# Designing a minibinder against TraO

The target is the conjugal transfer protein TraO from Flavobacteriaceae.

Target sequence: MKNSILLILTLLNISAFTQETETKPFSTYQALDYMLLFNPNSNKDSYFDGNTGQMEKPSKFVIAGLAGHYEYGMAYKEWMRLGILTGIYANFYDGIYTLPIAGAVTLAPKVGEETRIYGKFALGWNTAIGKGDLNGMFSHYHFGVEFGGGSRLFLFVNDHGFRLKNEVYRTAGIGFGGTLFKSEK

Starting binder: HYTEEDAKQEKADEAEAKREIHVLMVELQKEANKFLDFLAEAAEDGDESFDEFVRELNQHFAAMEAVMLKIFAKMAVAFQKLQGYAAKR

Backbone model:
């Protein structure tokens, strides 16, 4: 009993000390992400190799489009982030161009001295340019690694909130970007 | 108001934008392939230092970013021109 109370008090003191040695707990941040949208038909390029007896896939992804996100928000000790994002999606394969606006939550715990692993979820609204009725609720799932200089590499999946050819229109791919924090003064 | 010459010029502007974007998309595919090859090579070779890996990673990011910014710029110019024709209608 006495040792458990001391341990709890010690942990509370460590937490308070850690909190006091950091700069301001809140900061604003900006994030800029670039996304490569892969062709959903990439899997159709797979073929059966009768010599090996296995399915073979191309060694590279075919890029069907691109996207960009700009996000502005507030962060608590850089690891918990709340922001608003806007962006542009261009799928040149299908001729689809959309502009999302969404709220975003990011959790980015440190896993090393210069490394964070993070996940981001965004929810909002998507507006098409040029084609009618391609509007809907936008959702974005984003998982990656953030390095000490602020650069990041990630995988993502989107649901754009509309159907194309009776199928839910989703995009996925690989992205990269950067995060810049500015402490509140 | 919108004339027959406006229709011809609008088609020409759309075709040029599509051509320019296509050329840049080919460039983007090349840079993305180099990046993916780098990742595959780094996964097989564990001797690279973390700092060197991140530095090379950022070089690939910058190369892809440069092409993507050109594409976004071409899209912005094309959109502005098409809005101009829409205003004439």
């Amino acid at each position: 009993m006495k040792n458990s109370i001391l341990l709890i008090l010690t942990l509370l003191n460590i937490s308070a000390f850690t909190q006091e040695t950091e700069t301001k707990p809140f900061s604003t941040y900006q994030a800029l992400d670039y996304m490569l949208l892969f062709n959903p038909n990439s899997n159709k390029d797979s073929y059966f190799d009768g010599n090996t007896g296995q399915m073979e896939k191309p060694s590279k992804f075919v890029i069907a489009g691109l996207a960009g996100h700009y996000e502005y928000g507030m962060a608590y000790k850089e690891w918990m982030r709340l922001g608003i994002l806007t962006g542009i999606y261009a799928n040149f394969y299908d001729g689809i161009y959309t502009l999302p606006i969404a709220g975003a939550v990011t959790l980015a715990p440190k896993v090393g001295e210069e490394t964070r692993i993070y996940g981001k979820f965004a929810l909002g609204w998507n507006t098409a340019i040029g084609k009618g009725d391609l509007n809907g609720m936008f959702s974005h799932y984003h998982f990656g690694v953030e390095f000490g200089g602020g650069s990041r590499l990630f995988l993502f999946v989107n649901d754009h909130g509309f159907r194309l050819k009776n199928e839910v229109y989703r995009t996925a791919g690989i992205g990269f970007g950067g995060t810049l924090f500015k402490s509140e003064k | 108001h919108y004339t027959e010459e406006d229709a011809k010029q609008e088609k020409a502007d759309e075709a040029e934008a599509k051509r320019e974007i296509h050329v840049l998309m080919v460039e983007l595919q090349k840079e993305a392939n180099k990046f993916l090859d780098f990742l595959a090579e780094a996964a097989e070779d564990g001797d690279e230092s973390f700092d060197e890996f991140v530095r090379e990673l950022n070089q690939h990011f910058a190369a892809m970013e440069a092409v993507m910014l050109k594409i976004f710029a071409k899209m912005a110019v094309a959109f502005q021109k098409l809005q101009g024709y829409a205003a004439k209608r």

Every structure and outcome here comes from computation, and none from a measurement of binding.

## The helices facing target Ile63 and Tyr34

What does M25L+L28M+L69F do to the starting binder? The design is predicted to bind far worse, so the start remains the parent sequence. In the parent, binder Met25 rests on target Ile63 and Phe92, binder Leu28 on target Leu36 and Ile63, and binder Leu69 on target Tyr34. The mutant has no reliable placement on the target. All three replacements are hydrophobic, which suggests that shape matters too, but none can be blamed individually.

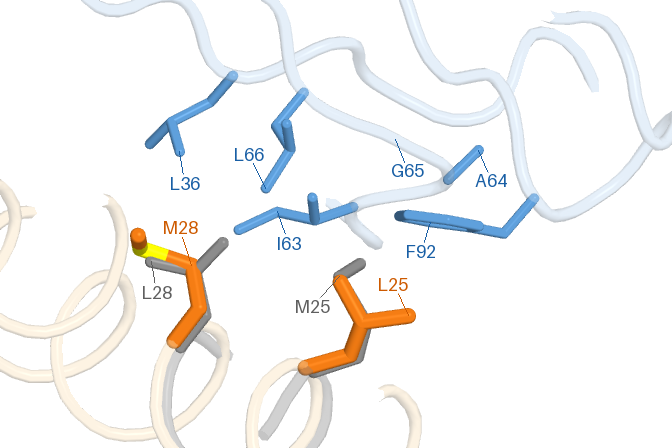
M25L and L28M overlaid on the parent's pose near target Leu36, Ile63 and Phe92, with old side chains gray, new ones orange and target residues blue. The close-ups each come from a single predicted structure, whose polar contacts are dashed; the text goes by what most predictions agree on, which may be fewer bonds.

How does N33D+E65R fare? It is predicted to bind better and becomes the parent sequence. Binder Arg65 lacks the hydrogen bond that Glu65 makes to target Tyr34, but still lies against that ring and target Phe176, as arginine's long side chain readily can. Binder Asp33 grazes target Phe61, whereas Asn33 has no lasting contact. These small shifts do not clearly explain the gain.

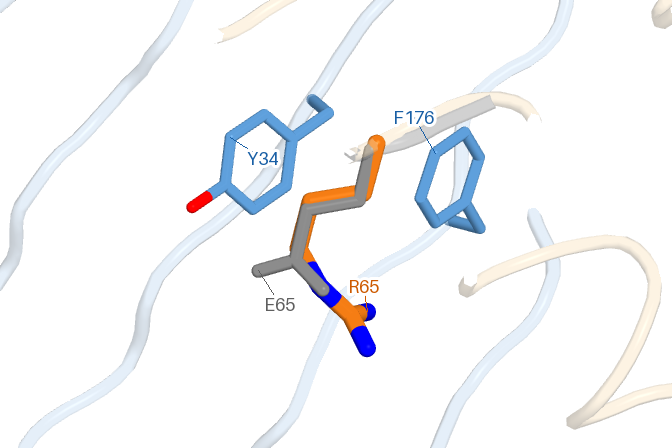
E65R beside target Tyr34 and Phe176.

What happens with L36F in the binder's first helix? The mutation is predicted to boost binding and is carried forward. Leucine here reaches only target Phe61, while phenylalanine also meets target Phe38, Ile63 and Ile174. Elsewhere, binder Met75 picks up contact with target Ile88. The ring plausibly helps by covering more of a hydrophobic patch, though that need not make it essential.

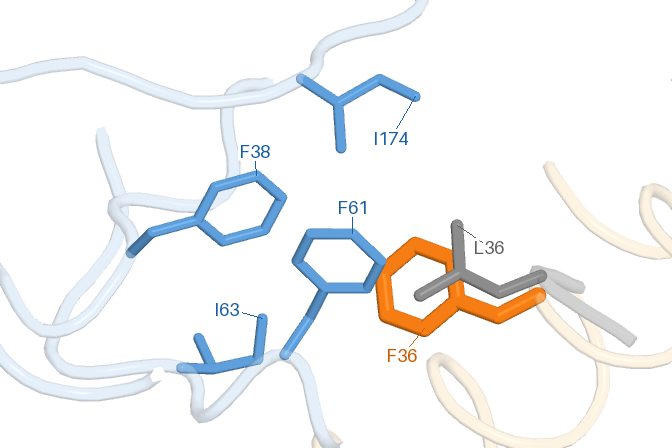
L36F among target Phe38, Phe61, Ile63 and Ile174.

## Binder positions off the contact face

Does the charge reversal E56R matter? The predicted effect is neutral, and the parent sequence stays. Neither glutamate nor arginine at this second-helix position holds a contact with the target. Binder Met75 loses touch with target Ile88 at no evident cost.

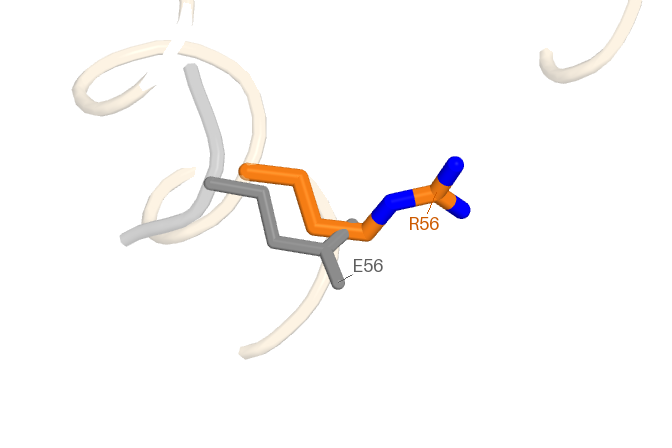
E56R, with no target residue close enough to draw.

What about G46P, in the loop between the binder's helices? Predicted binding is about the same, and the mutation is not kept. Proline restricts a backbone far more than glycine does, but neither residue engages the target here.

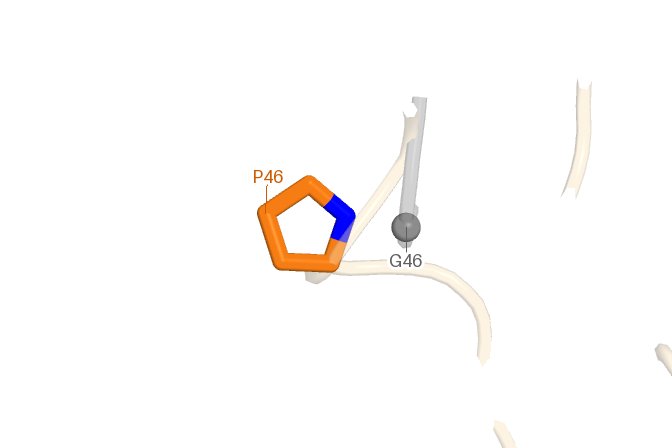
G46P, with no target residue within drawing range.

## The hydrophobic face along the target's strands

How does the interface respond to L57F+R65N? The predicted effect is strongly negative, and the pair is dropped. In the parent sequence, binder Leu57 sits against target Phe147, and binder Arg65 against target Tyr34 and Phe176. The mutant yields no dependable bound structure. A bulkier ring might crowd the first site, or the short asparagine might leave the second uncovered.

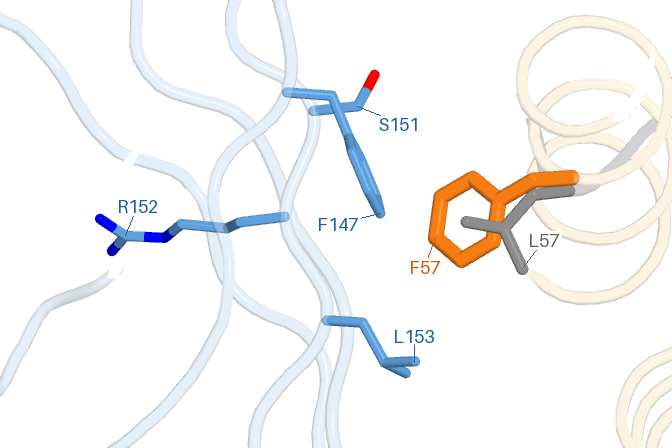
L57F near target Phe147, Ser151, Arg152 and Leu153.

What comes of M25L+F61Y+R65S? This design is predicted to bind far worse and is set aside. The parent's Met25 covers target Ile63 and Phe92, its Phe61 target Leu153 and Phe176, and its Arg65 target Tyr34 and Phe176. The new arrangement is too uncertain to read contacts from. Replacing Met25 and shortening residue 65 each recur from earlier large losses, making them suspects without isolating either.

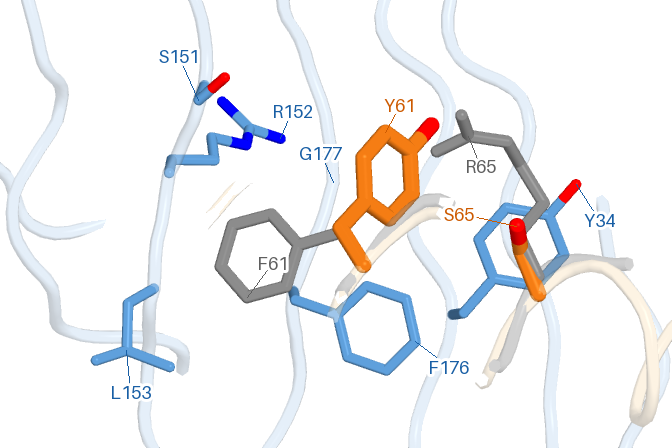
F61Y and R65S near target Tyr34, Leu153 and Phe176.

What is the effect of F36V+F79T? The design is predicted to bind about as well as the parent sequence, which is retained. Binder Val36 gives up the patch around target Phe38 and Phe61, binder Thr79 loses the contact Phe79 makes with target Tyr97, and binder Met75 leaves target Ile88. Given the earlier gain from L36F, the contacts do not explain this tolerance.

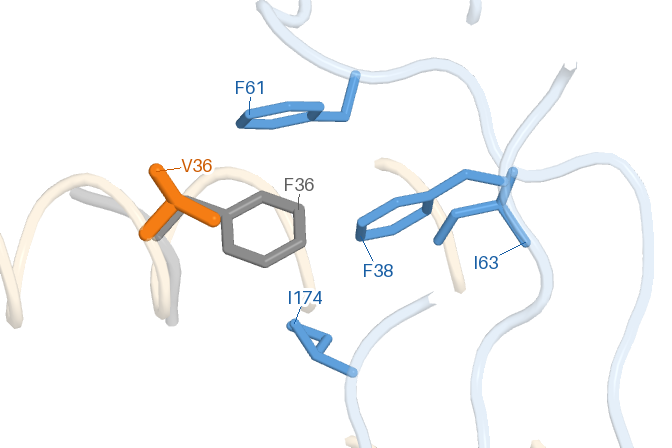
F36V beside target Phe38, Phe61, Ile63 and Ile174.

Where does V54A+F72Y lead? It is predicted to diminish binding greatly and is discarded. Shrinking binder Val54 removes its contact with target Phe147. Binder Tyr72, like Phe72, lies on target Leu66 and Ile88, and it adds hydrogen bonds to the backbone of target Ala67 and Gly68. Meanwhile, binder Leu69 loses target Tyr34, and binder Met75 trades target Ile88 for Tyr97. Lost packing, or the cost of burying a hydroxyl, may outweigh the new bonds.

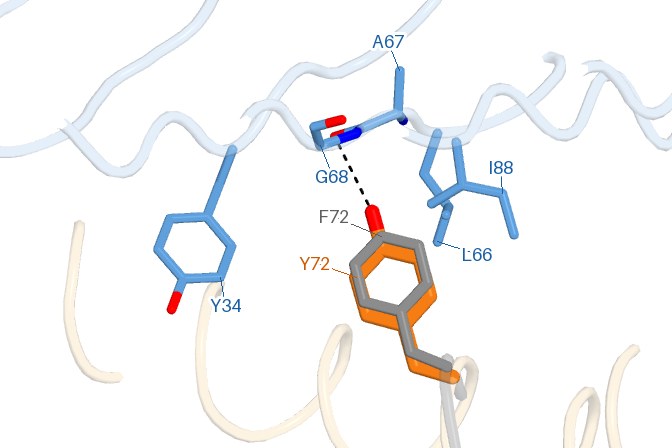
F72Y near target Leu66, Ala67, Gly68 and Ile88.

How does F61Y+M68I compare with the parent sequence? It is predicted to bind much worse, so the parent stands. Binder Tyr61 keeps target Phe176 but exchanges target Leu153 for Ser151 and Arg152, hydrogen bonding to the latter's backbone. Binder Met68 spans target Tyr34, Met35, Leu36, Leu66 and Phe176, of which the branched isoleucine reaches only Tyr34 and Phe176. Binder Leu69 and Met75 also lose target Tyr34 and Ile88, respectively. Methionine's flexible reach may matter, although the tyrosine could equally be responsible.

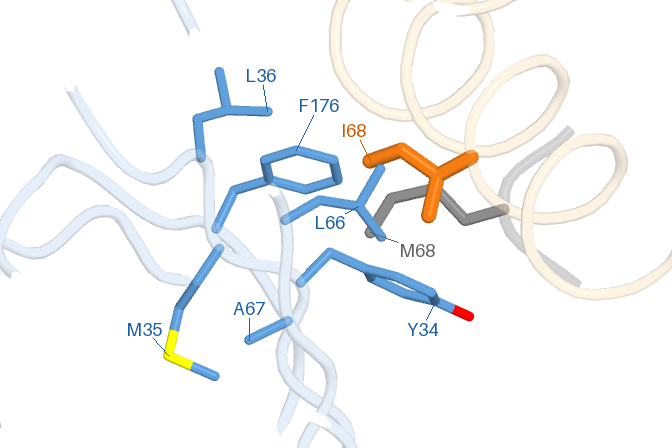
M68I among target Tyr34, Met35, Leu36, Leu66 and Phe176.

What follows from D33R+F36W? The predicted effect is large and negative, and neither mutation is kept. Binder Arg33 leans on target Phe61 more fully than Asp33 does. Binder Trp36, however, only brushes that residue and loses target Phe38, Ile63 and Ile174. Since the valine design tolerates losing this patch, tryptophan's bulk or the charge reversal seems a likelier cause than missing contacts alone.

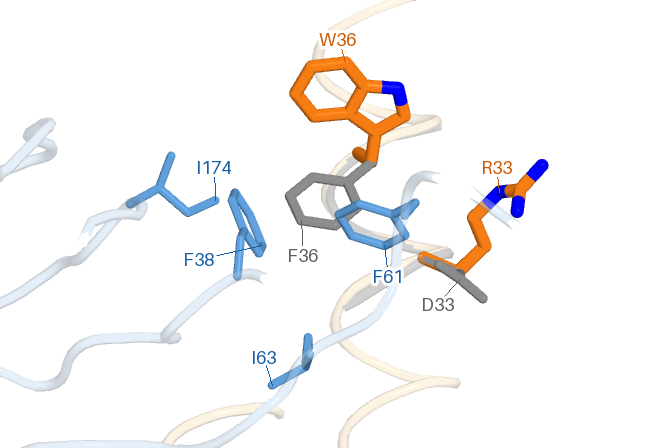
F36W and D33R near target Phe38, Phe61, Ile63 and Ile174.

## The binder's N-terminal end and second helix

Does A7K change anything? Predicted binding is essentially unchanged, and the parent sequence keeps its alanine. Neither side chain at this early position in the first helix makes steady contact with the target.

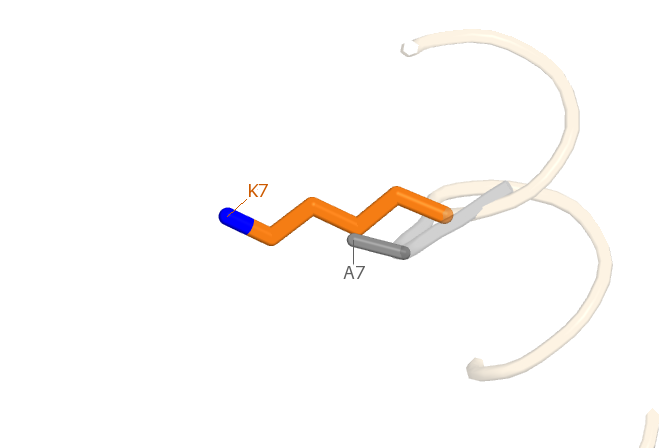
A7K, with no target residue near enough to show.

And V54F+N58S+F61Y? The combination is predicted to diminish binding sharply and is not adopted. In the parent, binder Val54 meets target Phe147, binder Asn58 hydrogen bonds to target Ser151, and binder Phe61 covers target Leu153 and Phe176. The mutant cannot be positioned with confidence. F61Y again accompanies a large loss, hinting that its hydroxyl suits this site poorly, but it never appears alone.

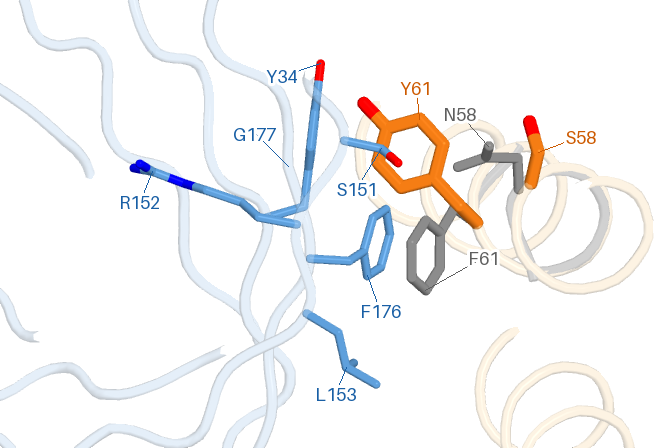
F61Y and N58S overlaid on the parent's pose near target Ser151, Arg152, Leu153 and Phe176.

## The rim of the interface and beyond

What does E16Q+E48L+L82A bring? The predicted effect is positive, and this design becomes the parent sequence. The mutations fall in the binder's first helix, loop and second helix, respectively, and none of these positions steadily touches the target before or after. Contacts therefore offer no explanation. Removing two negative charges or altering the binder's own fold might contribute.

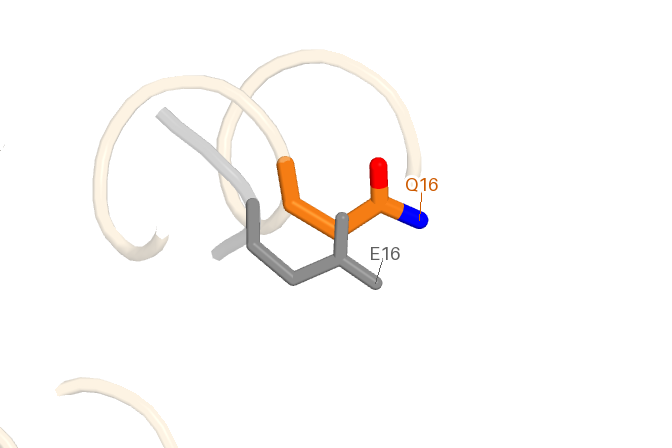
E16Q, with no target residue close enough to appear.

How does F79W perform? It is predicted to bind about equally well and is not carried forward. In the current parent, binder Phe79 rests on Ile129 in a target loop, which tryptophan only skims. Together with the threonine design, this suggests that position 79 contributes little.

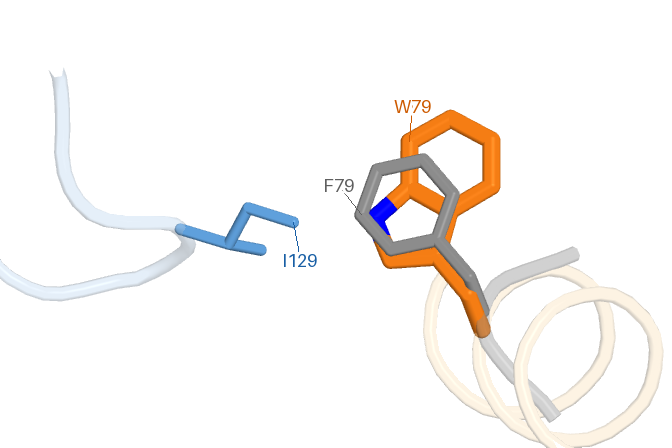
F79W beside target Ile129.

What results from I21R+F50Y+F72L? Predicted binding stays roughly level, so the parent sequence is unchanged. Binder Arg21 preserves the isoleucine's contact with target Phe92. Binder Tyr50 keeps target Phe147, adds target Glu114, and hydrogen bonds to target Thr115 and the backbone of target Gly148. Binder Leu72 holds target Leu66 but loses Ala67 and Ile88. Binder Leu39 and Phe53 gain target Leu153 and Phe147, respectively. Gains and losses may cancel, or each may be small.

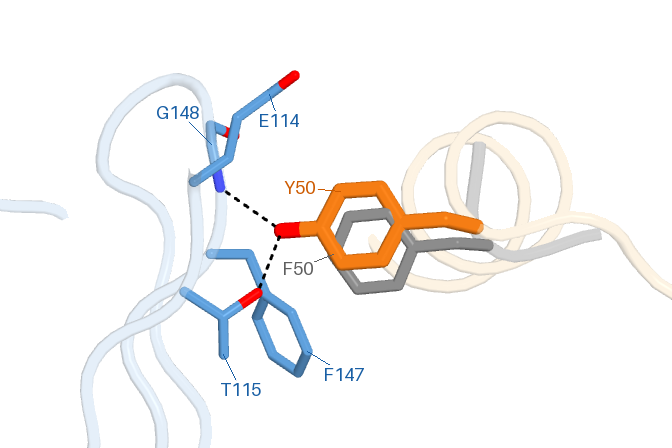
F50Y near target Glu114, Thr115, Phe147 and Gly148.

## The whole interface

The best design carries E16Q+N33D+L36F+E48L+E65R+L82A and is predicted to bind far better than the start.

Final binder: HYTEEDAKQEKADEAQAKREIHVLMVELQKEADKFFDFLAEAAEDGDLSFDEFVRELNQHFAAMRAVMLKIFAKMAVAFQKAQGYAAKR

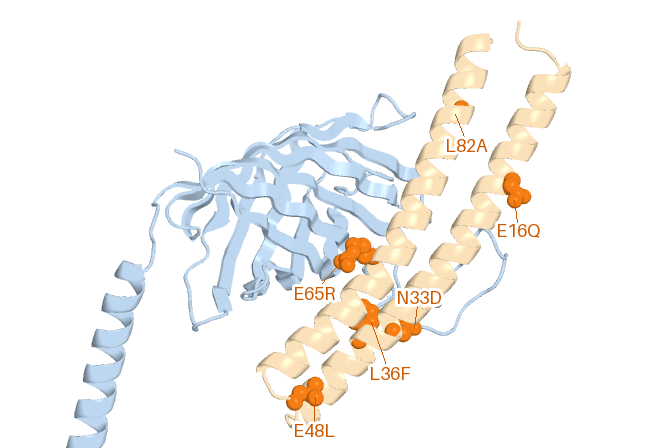
The final complex, with the target pale blue, the binder pale orange and side chains that differ from the start as orange spheres.

The predictions favor a broad hydrophobic face laid across TraO's strands and neighboring loops. On the binder's first helix, Met25 and Leu28 cover target Ile63, Phe92 and Leu36, while binder Gln29 hydrogen bonds to the target backbone. Phenylalanine is favored over leucine at binder position 36, facing target Phe38, Phe61 and Ile174, although valine is tolerated alongside F79T.

On the second helix, the favored design places nonpolar Phe50, Val54 and Leu57 against target Phe147, and polar Asn58 at target Ser151. Its aromatic Phe61, long Arg65 and flexible Met68 gather around target Phe176, while its hydrophobic Ile71, Phe72 and Met75 cover target Leu66, Ile88 and Phe92. Binder positions 7, 46, 56 and 79 appear permissive.

The predictions disfavor combinations containing tyrosine at binder position 61 or 72, a short polar residue at 65, tryptophan at 36, or replacements for Met25, Val54 or Met68. These warnings all come from grouped mutations, so individual blame is uncertain. Overall, the modelled binding favors preserving close nonpolar packing over trading it for extra hydrogen bonds.